Researcher: The target is an HNH endonuclease family protein from Corynebacterium.

Target sequence: MQVTNLGICTTRHLLLVQTFGGSSGGCASNNAGGASGERGGVDPYTHQDMDRQNVDIDHIVPLAAAWDLGAYAWPEAQRQEFANDTLRNLVVTDSAVNREKSDATLSEWLPPVDQCAYSARFVRVIGDYGLALAEADARAAREACDI

Starting nanobody sequence: EVQLQASGGGLVQAGGSLRLSCAASGRSISTLTSAWFRQAPGKEREFVTAILGISGITSYTDSVKGRFTISRDNAKNTVYLEMNSLKPEDTAVYYCATNTGALGPRYFKESLFDYWGQGTQVTVSS

A model of the two together, with the target as the first chain:
């Protein structure tokens, strides 16, 4: 992700505004401090409040996993689209949560809450991008959703 | 910085049980991966088990599955290892460790752990 040209918002900035609210008008600093009027953000992986100064952007299907599952064959533009897909594959989460998840696939890591919803979203991203669904990940999804 | 103190080792007959403790200070371990490693005489230190701080997912080396259980008590900032059905080959110095860097739920190499406790000796007599 690259910030260029004045007025263009980074993927991170857009997600932080979506999560915490605040800043009207333009793309302020990506590390903007807490301003009056911003709301708290709830971590979708833990249901705990997030400190906006200690969050990261997580790829639900990690870039390293996507590479192994088929993205190695994509042109660079498609990889960039995947990396910046705020609608399908990006989540704002606490930095410690992101560190723990790392590049783990569905069979290797699940959040402590909403495991079926997380699994369904993981599988949906795999399908939307034509990536391979590993058998271990399919099993983990069925187990998380009691199927 | 995390400081770790392992304890609870001792001499036990084969088939017996022990509980090891790893008390942490300096920082909460509730969001850190905690692990136990062991080193038998003349061997390299090897991974035994880990528990992820946030998700609570546990991992075990094959030789201890079903016999050992890792757990934690966040209020006491302590990680435990319950060892049951002990065998002479479990004889080793047991070390606890934590990391602060990224660490997936498998492939727990000792080089990925930033902080280490003093070892506690477990001896299983035949």
């Amino acid at each position: 992700m690259q910030v260029t040209n004045l007025g263009i918002c980074t993927t991170r900035h857009l997600l932080l505004v979506q999560t915490f609210g605040g800043s009207s008008g333009g793309c302020a600093s990506n590390n903007a401090g807490g301003a009056s009027g911003e709301r708290g953000g709830v971590d979708p992986y833990t249901h705990q409040d997030m400190d906006r100064q200690n969050v990261d952007i997580d790829h639900i299907v990690p870039l390293a996993a996507a590479w192994d599952l088929g993205a190695y064959a994509w042109p660079e533009a498609q990889r960039q689209e995947f990396a910046n897909d705020t609608l399908r594959n990006l989540v704002v989460t606490d930095s410690a949560v992101n560190r723990e998840k790392s590049d783990a696939t569905l069979s290797e890591w699940l959040p402590p809450v909403d495991q079926c919803a997380y699994s369904a979203r993981f599988v949906r991203v795999i399908g939307d991008y034509g990536l391979a669904l590993a058998e271990a990940d399919a099993r983990a999804a069925r187990e998380a959703c009691d199927i | 910085e995390v400081q770790l103190q392992a304890s609870g080792g001792g001499l036990v007959q084969a088939g017996g049980s022990l509980r090891l403790s790893c008390a942490a200070s300096g920082r909460s371990i509730s969001t850190l991966t905690s692990a136990w490693f062991r080193q038998a005489p003349g061997k390299e230190r090897e991974f035994v088990t880990a528990i992820l701080g946030i998700s609570g997912i546990t991992s075990y080396t094959d030789s201890v599955k079903g016999r050992f259980t890792i757990s934690r008590d966040n209020a006491k900032n302590t990680v435990y290892l319950e060892m049951n059905s002990l065998k002479p080959e479990d004889t080793a110095v047991y070390y606890c460790a934590t990391n602060t860097g990224a660490l997936g739920p498998r492939y727990f190499k000792e080089s990925l752990f930033d902080y280490w406790g003093q070892g506690t000796q477990v001896t299983v007599s035949s």

Modeller: All structures and binding outcomes here are computed predictions, not assay measurements.

Researcher: Numbering each chain sequentially, what do Gly104 to Leu and Pro105 to Met do in the binder's CDR3 loop?

Modeller: They are predicted to diminish binding. In the parent, the best design so far, Gly104 grazes target Ser102, and Pro105 rests against target Ala104 and Glu108. The variant cannot be placed reliably. Glycine and proline have unusual backbone preferences, so replacing both may reshape the loop.

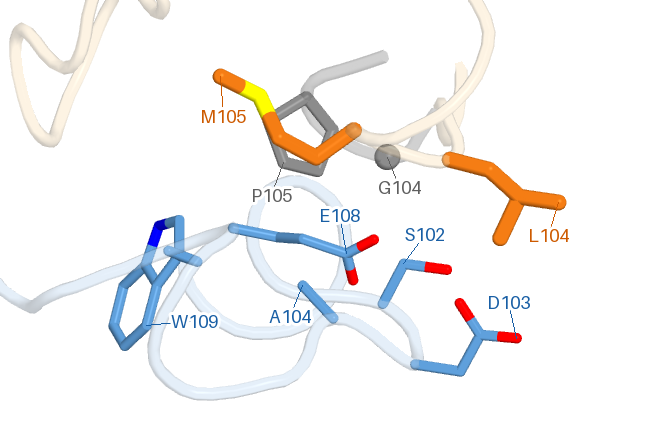
Gly104 to Leu and Pro105 to Met, old side chains gray and new orange, with target Ser102, Ala104 and Glu108 in blue. Each close-up shows one of several predicted models, with close polar atoms joined by dashes; a bond that most other predictions lack is treated as absent in the text.

Researcher: What about Ile54 to His and Ser55 to Phe, in CDR2?

Modeller: That design ranks worse. Ile54 lies against target Ala96, Val97, Glu100 and Pro112, while Ser55 touches target Trp109 and hydrogen-bonds to Glu100 through backbone and side chain. The new arrangement is uncertain, but histidine is more polar than isoleucine, and phenylalanine lacks serine's hydroxyl.

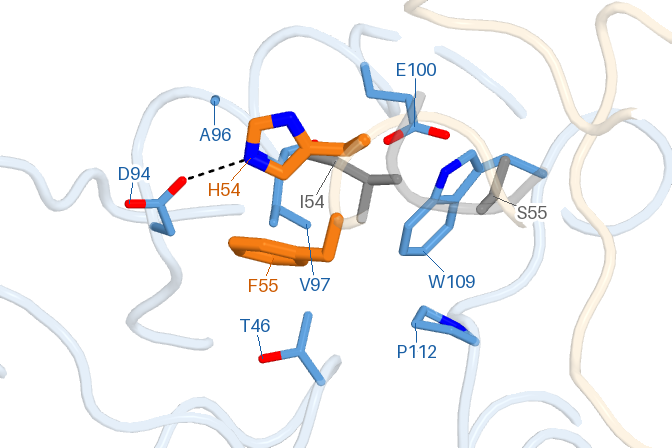
Ile54 to His and Ser55 to Phe, with target Val97, Glu100 and Trp109.

Researcher: And Leu52 to Phe in CDR2, with Ala102 to Val and Leu103 to Phe in CDR3?

Modeller: By the model, this is less likely to bind. Leu52 leans on target Glu100, and both CDR3 residues skim target Arg99 and Ser102. All three grow, so crowding is plausible, though no dependable structure shows it.

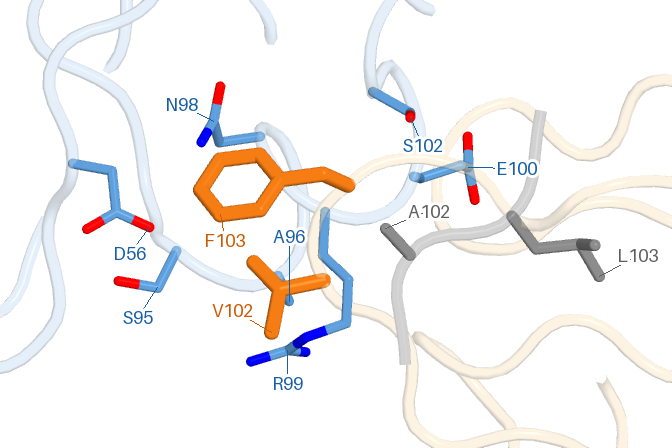
Ala102 to Val and Leu103 to Phe overlaid on the parent's pose, with target Arg99, Glu100 and Ser102.

Researcher: How does Leu52 to Val fare alone?

Modeller: It is computed to be unfavorable, and its placement is unresolved. Valine is also hydrophobic but shorter, so it may fail to reach target Glu100 as leucine does.

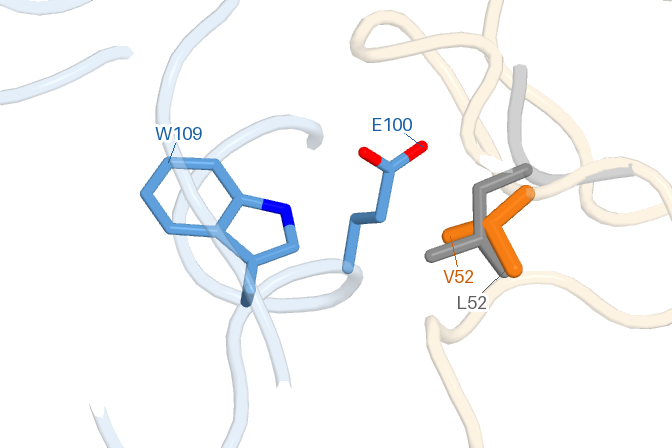
Leu52 to Val overlaid on the parent's pose, with target Glu100 and Trp109.

Researcher: What of Ile57 to Phe in CDR2 and Phe108 to Leu in CDR3?

Modeller: This design ranks better and becomes the parent. Ile57 touches target Trp109, whereas Phe57 covers both Trp109 and Glu108. Binder position 108 has no consistent contact before or after. Elsewhere, binder Arg106 gains contact with target Asp103, and binder Ile54 loses target Pro112. A broad aromatic ring beside tryptophan plausibly helps, but neither substitution is tested alone.

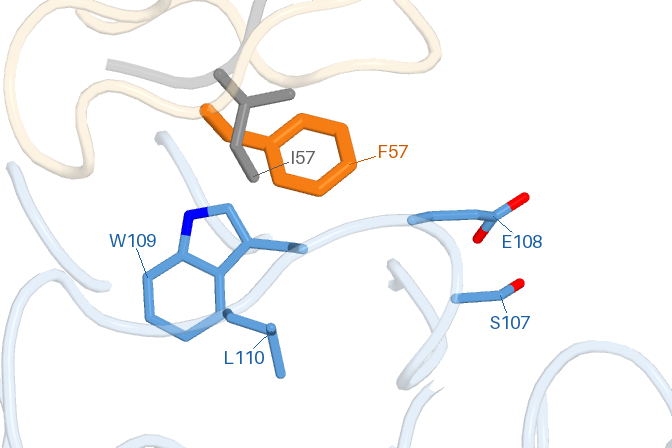
Ile57 to Phe, with target Glu108 and Trp109.

Researcher: What does Ile54 to Asn do in CDR2?

Modeller: It is predicted to diminish binding sharply, leaving no trustworthy pose. Ile54 sits against target Ala96, Val97 and Glu100, with its backbone hydrogen-bonded to Glu100. A polar amide probably suits the nonpolar alanine and valine poorly.

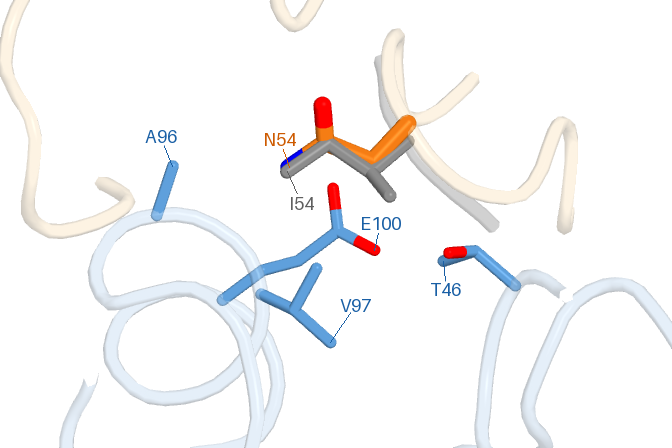
Ile54 to Asn overlaid on the parent's pose, with target Ala96, Val97 and Glu100.

Researcher: And Ile54 to Val, with Gly104 to Thr and Tyr107 to Arg in CDR3?

Modeller: The combination ranks far worse, and its contacts are uncertain. In the parent, Gly104 brushes target Glu100, and Tyr107 lightly meets target Ser102 and Asp103. Valine may cover less of Ile54's patch, threonine may strain the loop, and arginine swaps a ring for a charge. Their effects cannot be separated.

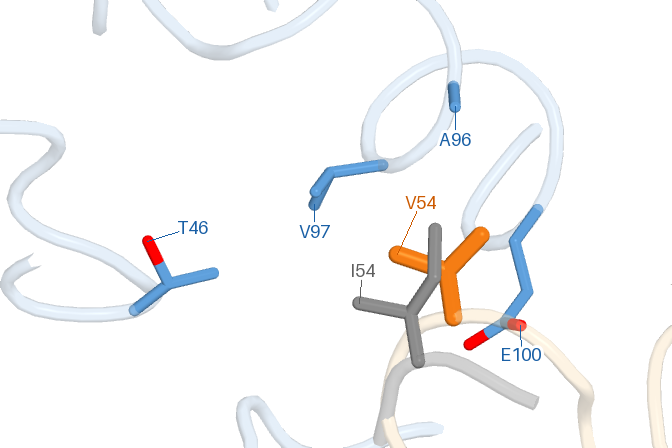
Ile54 to Val, with target Ala96, Val97 and Glu100.

Researcher: What happens with Gly53 to Arg and Phe57 to Glu, both in CDR2?

Modeller: The model finds this much less likely to bind and cannot settle its position. Gly53's backbone hydrogen-bonds to target Glu100, where arginine may not fit. Glu57 would remove the ring from target Trp109 and could repel target Glu108.

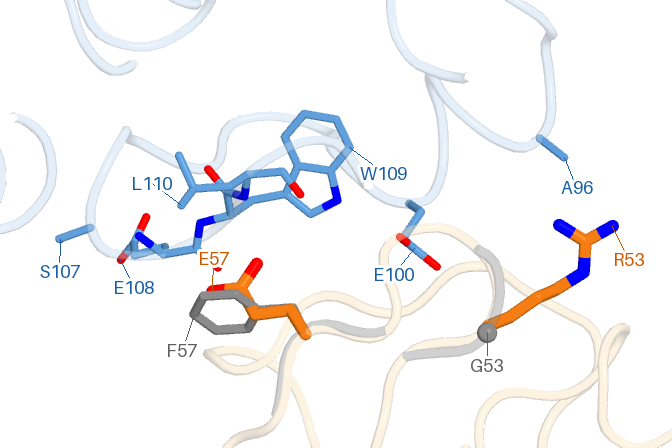
Gly53 to Arg and Phe57 to Glu overlaid on the parent's pose, with target Glu100, Glu108 and Trp109.

Researcher: How about Pro105 to Lys in CDR3?

Modeller: It ranks worse. Pro105 nestles against target Ala104, Glu108 and Trp109, and lysine keeps only Glu108. Binder Ser55 gains a hydrogen bond to target Trp109, but binder Arg106 loses its close packing with target Glu108. Proline's compact ring seems more useful here than another positive charge.

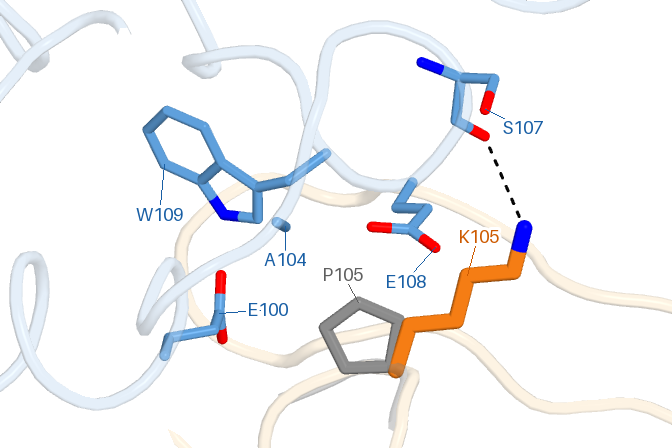
Pro105 to Lys, with target Ala104, Glu108 and Trp109.

Researcher: And Leu52 to Asn with Ser55 to Leu, in CDR2?

Modeller: The pair is computed to be strongly unfavorable, with no reliable complex. Both parent residues engage target Glu100. Asparagine offers less nonpolar surface at 52, and leucine cannot make the side-chain hydrogen bond at 55, so either loss could matter.

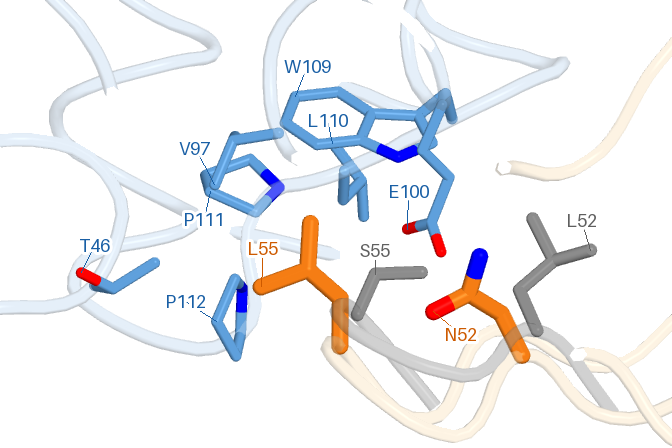
Leu52 to Asn and Ser55 to Leu overlaid on the parent's pose, with target Glu100 and Trp109.

Researcher: What does Leu52 to Val do in the current parent?

Modeller: It ranks far worse, again without a clear placement. Leucine's contact is still target Glu100. Valine losing in both backgrounds suggests that leucine's length and shape matter beyond hydrophobicity.

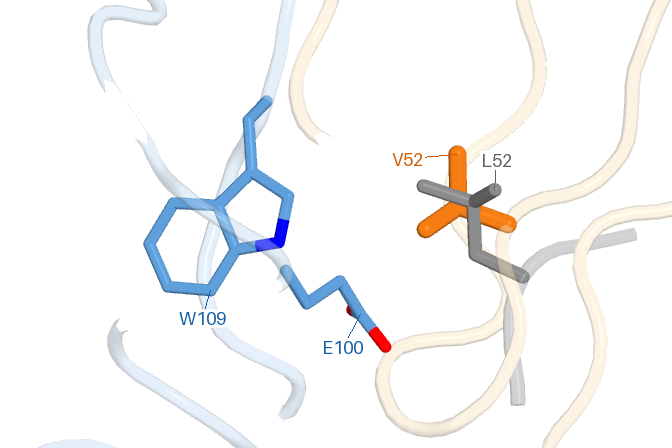
Leu52 to Val, with target Glu100 and Trp109.

Researcher: What about Gly104 to Met and Pro105 to Ile, in CDR3?

Modeller: These substitutions are predicted to diminish binding. Gly104 just reaches target Glu100, and Pro105 meets target Ala104, Glu108 and Trp109. The replacements' contacts are unresolved, but larger hydrophobic side chains may again disturb the local backbone shape.

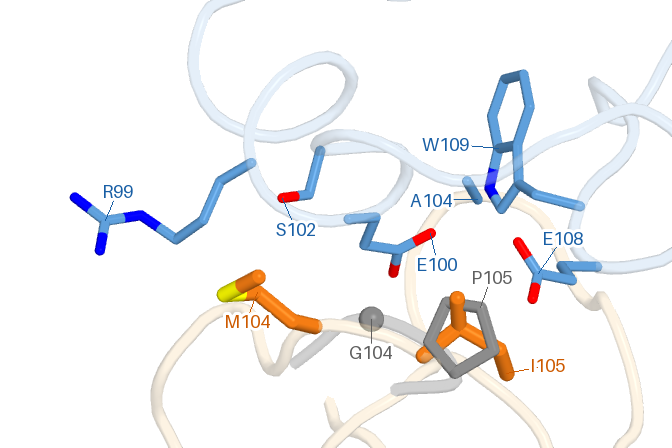
Gly104 to Met and Pro105 to Ile, with target Glu100, Ala104 and Glu108.

Researcher: And Ile54 to Met in CDR2?

Modeller: It is less likely to bind, by the model, and its pose is doubtful. Methionine stays nonpolar but is unbranched and flexible, so it may fit target Ala96, Val97 and Glu100 less snugly than isoleucine.

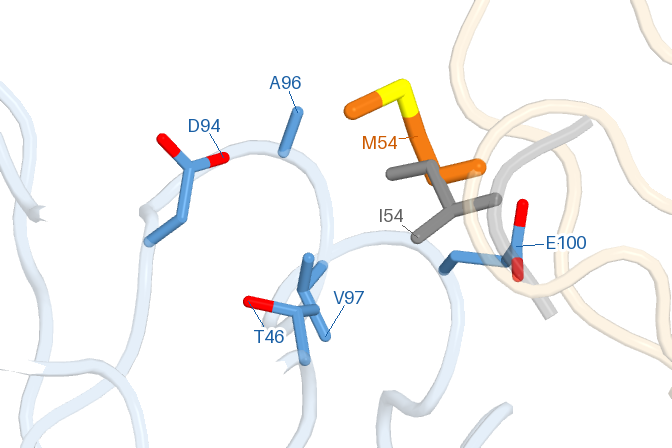
Ile54 to Met, with target Ala96, Val97 and Glu100.

Researcher: How do Asn99 to Ala and Ala102 to Pro fare in CDR3?

Modeller: They are predicted to boost binding, and both carry forward. Ala102 contacts target Arg99 and Glu100, and proline extends that to Ala96. Binder position 99 makes no lasting contact either way. Proline may add surface and stiffen the loop, though Ala99 could contribute indirectly.

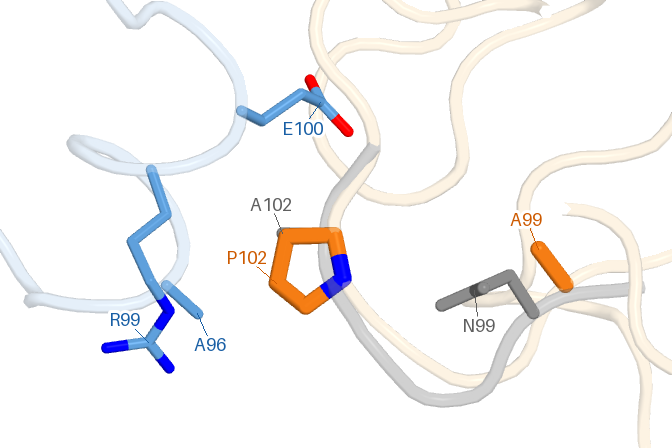
Asn99 to Ala and Ala102 to Pro, with target Ala96, Arg99 and Glu100.

Researcher: What about the neighbouring Leu103 to Ile?

Modeller: It ranks better and gives the new parent. Either side chain only grazes target Glu100. Binder Tyr107 now settles against target Asp103, while binder Pro105 loses target Trp109. Isoleucine's own contacts do not explain the gain, which may reflect a shift in the loop.

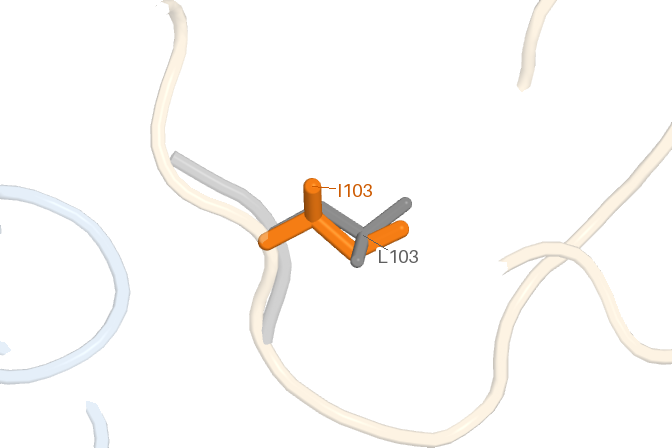
Leu103 to Ile, with no target residue close enough to be drawn.

Researcher: And Thr58 to Pro in CDR2, with Gly101 to Glu and Lys109 to Tyr in CDR3?

Modeller: The set is computed to be favorable and is kept. None of the old residues holds a steady contact, nor do Pro58 and Tyr109, but Glu101 forms a salt bridge with target Arg99. Binder Phe57 also gains target Ser107. Pairing opposite charges is a plausible benefit, although no design isolates it.

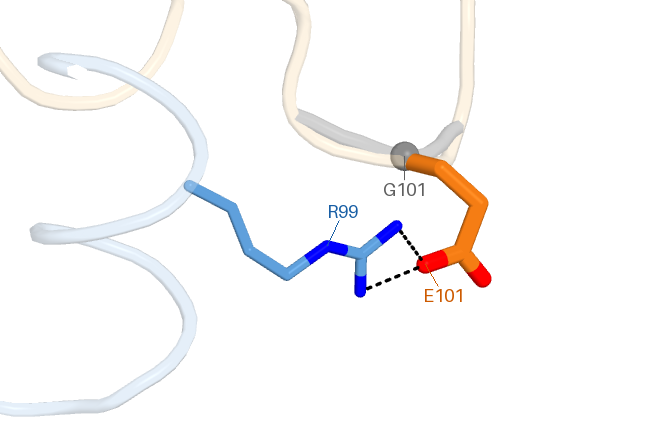
Gly101 to Glu, with target Arg99.

Researcher: What of Phe57 to Leu in CDR2 and Pro105 to Gly in CDR3?

Modeller: That design ranks far worse. In the parent, Phe57 spans target Ser107 through Leu110, and Pro105 contacts target Ala104 and Glu108. The variant sits differently, with Leu57 against target Asp128 and Tyr129 and Gly105's backbone hydrogen-bonded to target Thr86. Removing both rings may loosen the hold on the original site.

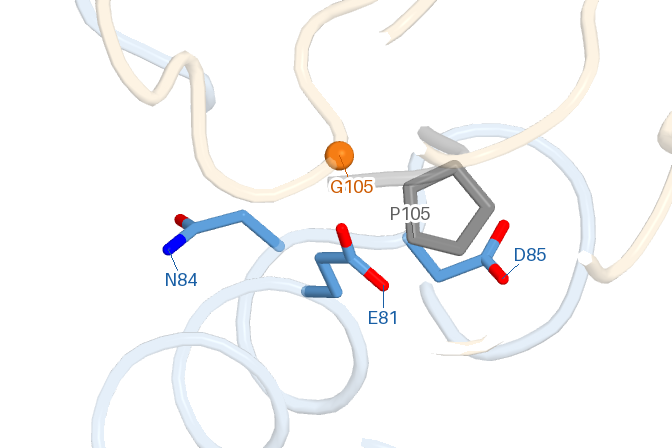
Pro105 to Gly, with the parent overlaid on the new pose beside target Glu81, Asn84 and Asp85.

Researcher: Which design is best overall?

Modeller: The one combining Ile57 to Phe, Thr58 to Pro, Asn99 to Ala, Gly101 to Glu, Ala102 to Pro, Leu103 to Ile, Phe108 to Leu and Lys109 to Tyr. It ranks far better than the start, with a confidently predicted interface.

Its sequence: EVQLQASGGGLVQAGGSLRLSCAASGRSISTLTSAWFRQAPGKEREFVTAILGISGFPSYTDSVKGRFTISRDNAKNTVYLEMNSLKPEDTAVYYCATATEPIGPRYLYESLFDYWGQGTQVTVSS

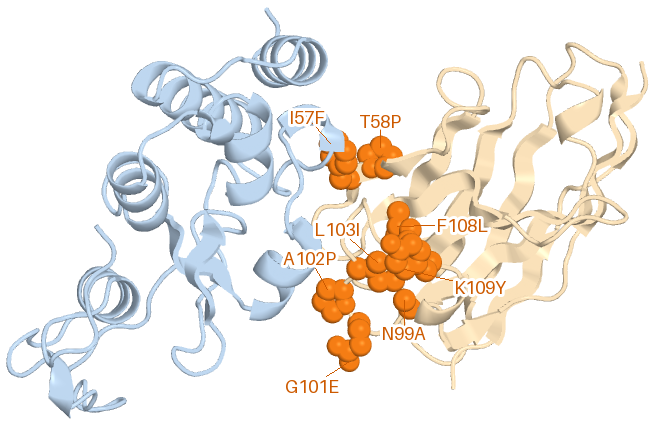
The final complex, target pale blue and binder pale orange, with side chains that differ from the start as orange spheres.

Researcher: What does this target want from a binder?

Modeller: The predictions favor a CDR2 fitted around target Glu100, with Leu52 against it and hydrogen bonds from the backbones of Gly53, Ile54 and Ser55 and from the serine hydroxyl. They prefer branched, nonpolar Ile54 over target Ala96 and Val97, and the best design lays aromatic Phe57 against target Trp109 and its neighbours.

In CDR3, the favored design uses compact prolines at 102 and 105 for packing, with Ile103 and Gly104 between them. Its polar groups complement the surface: Glu101 pairs with target Arg99, Arg106 forms salt bridges with target Asp103 and Glu108, and Tyr107 hydrogen-bonds to target Asp103.

The predictions argue most directly against shortening binder Leu52, making Ile54 polar or unbranched, and replacing Pro105 with lysine. Bulk at binder positions 53, 55 or 104 and loss of the ring at 57 also look unfavorable, though that evidence comes only from combined substitutions.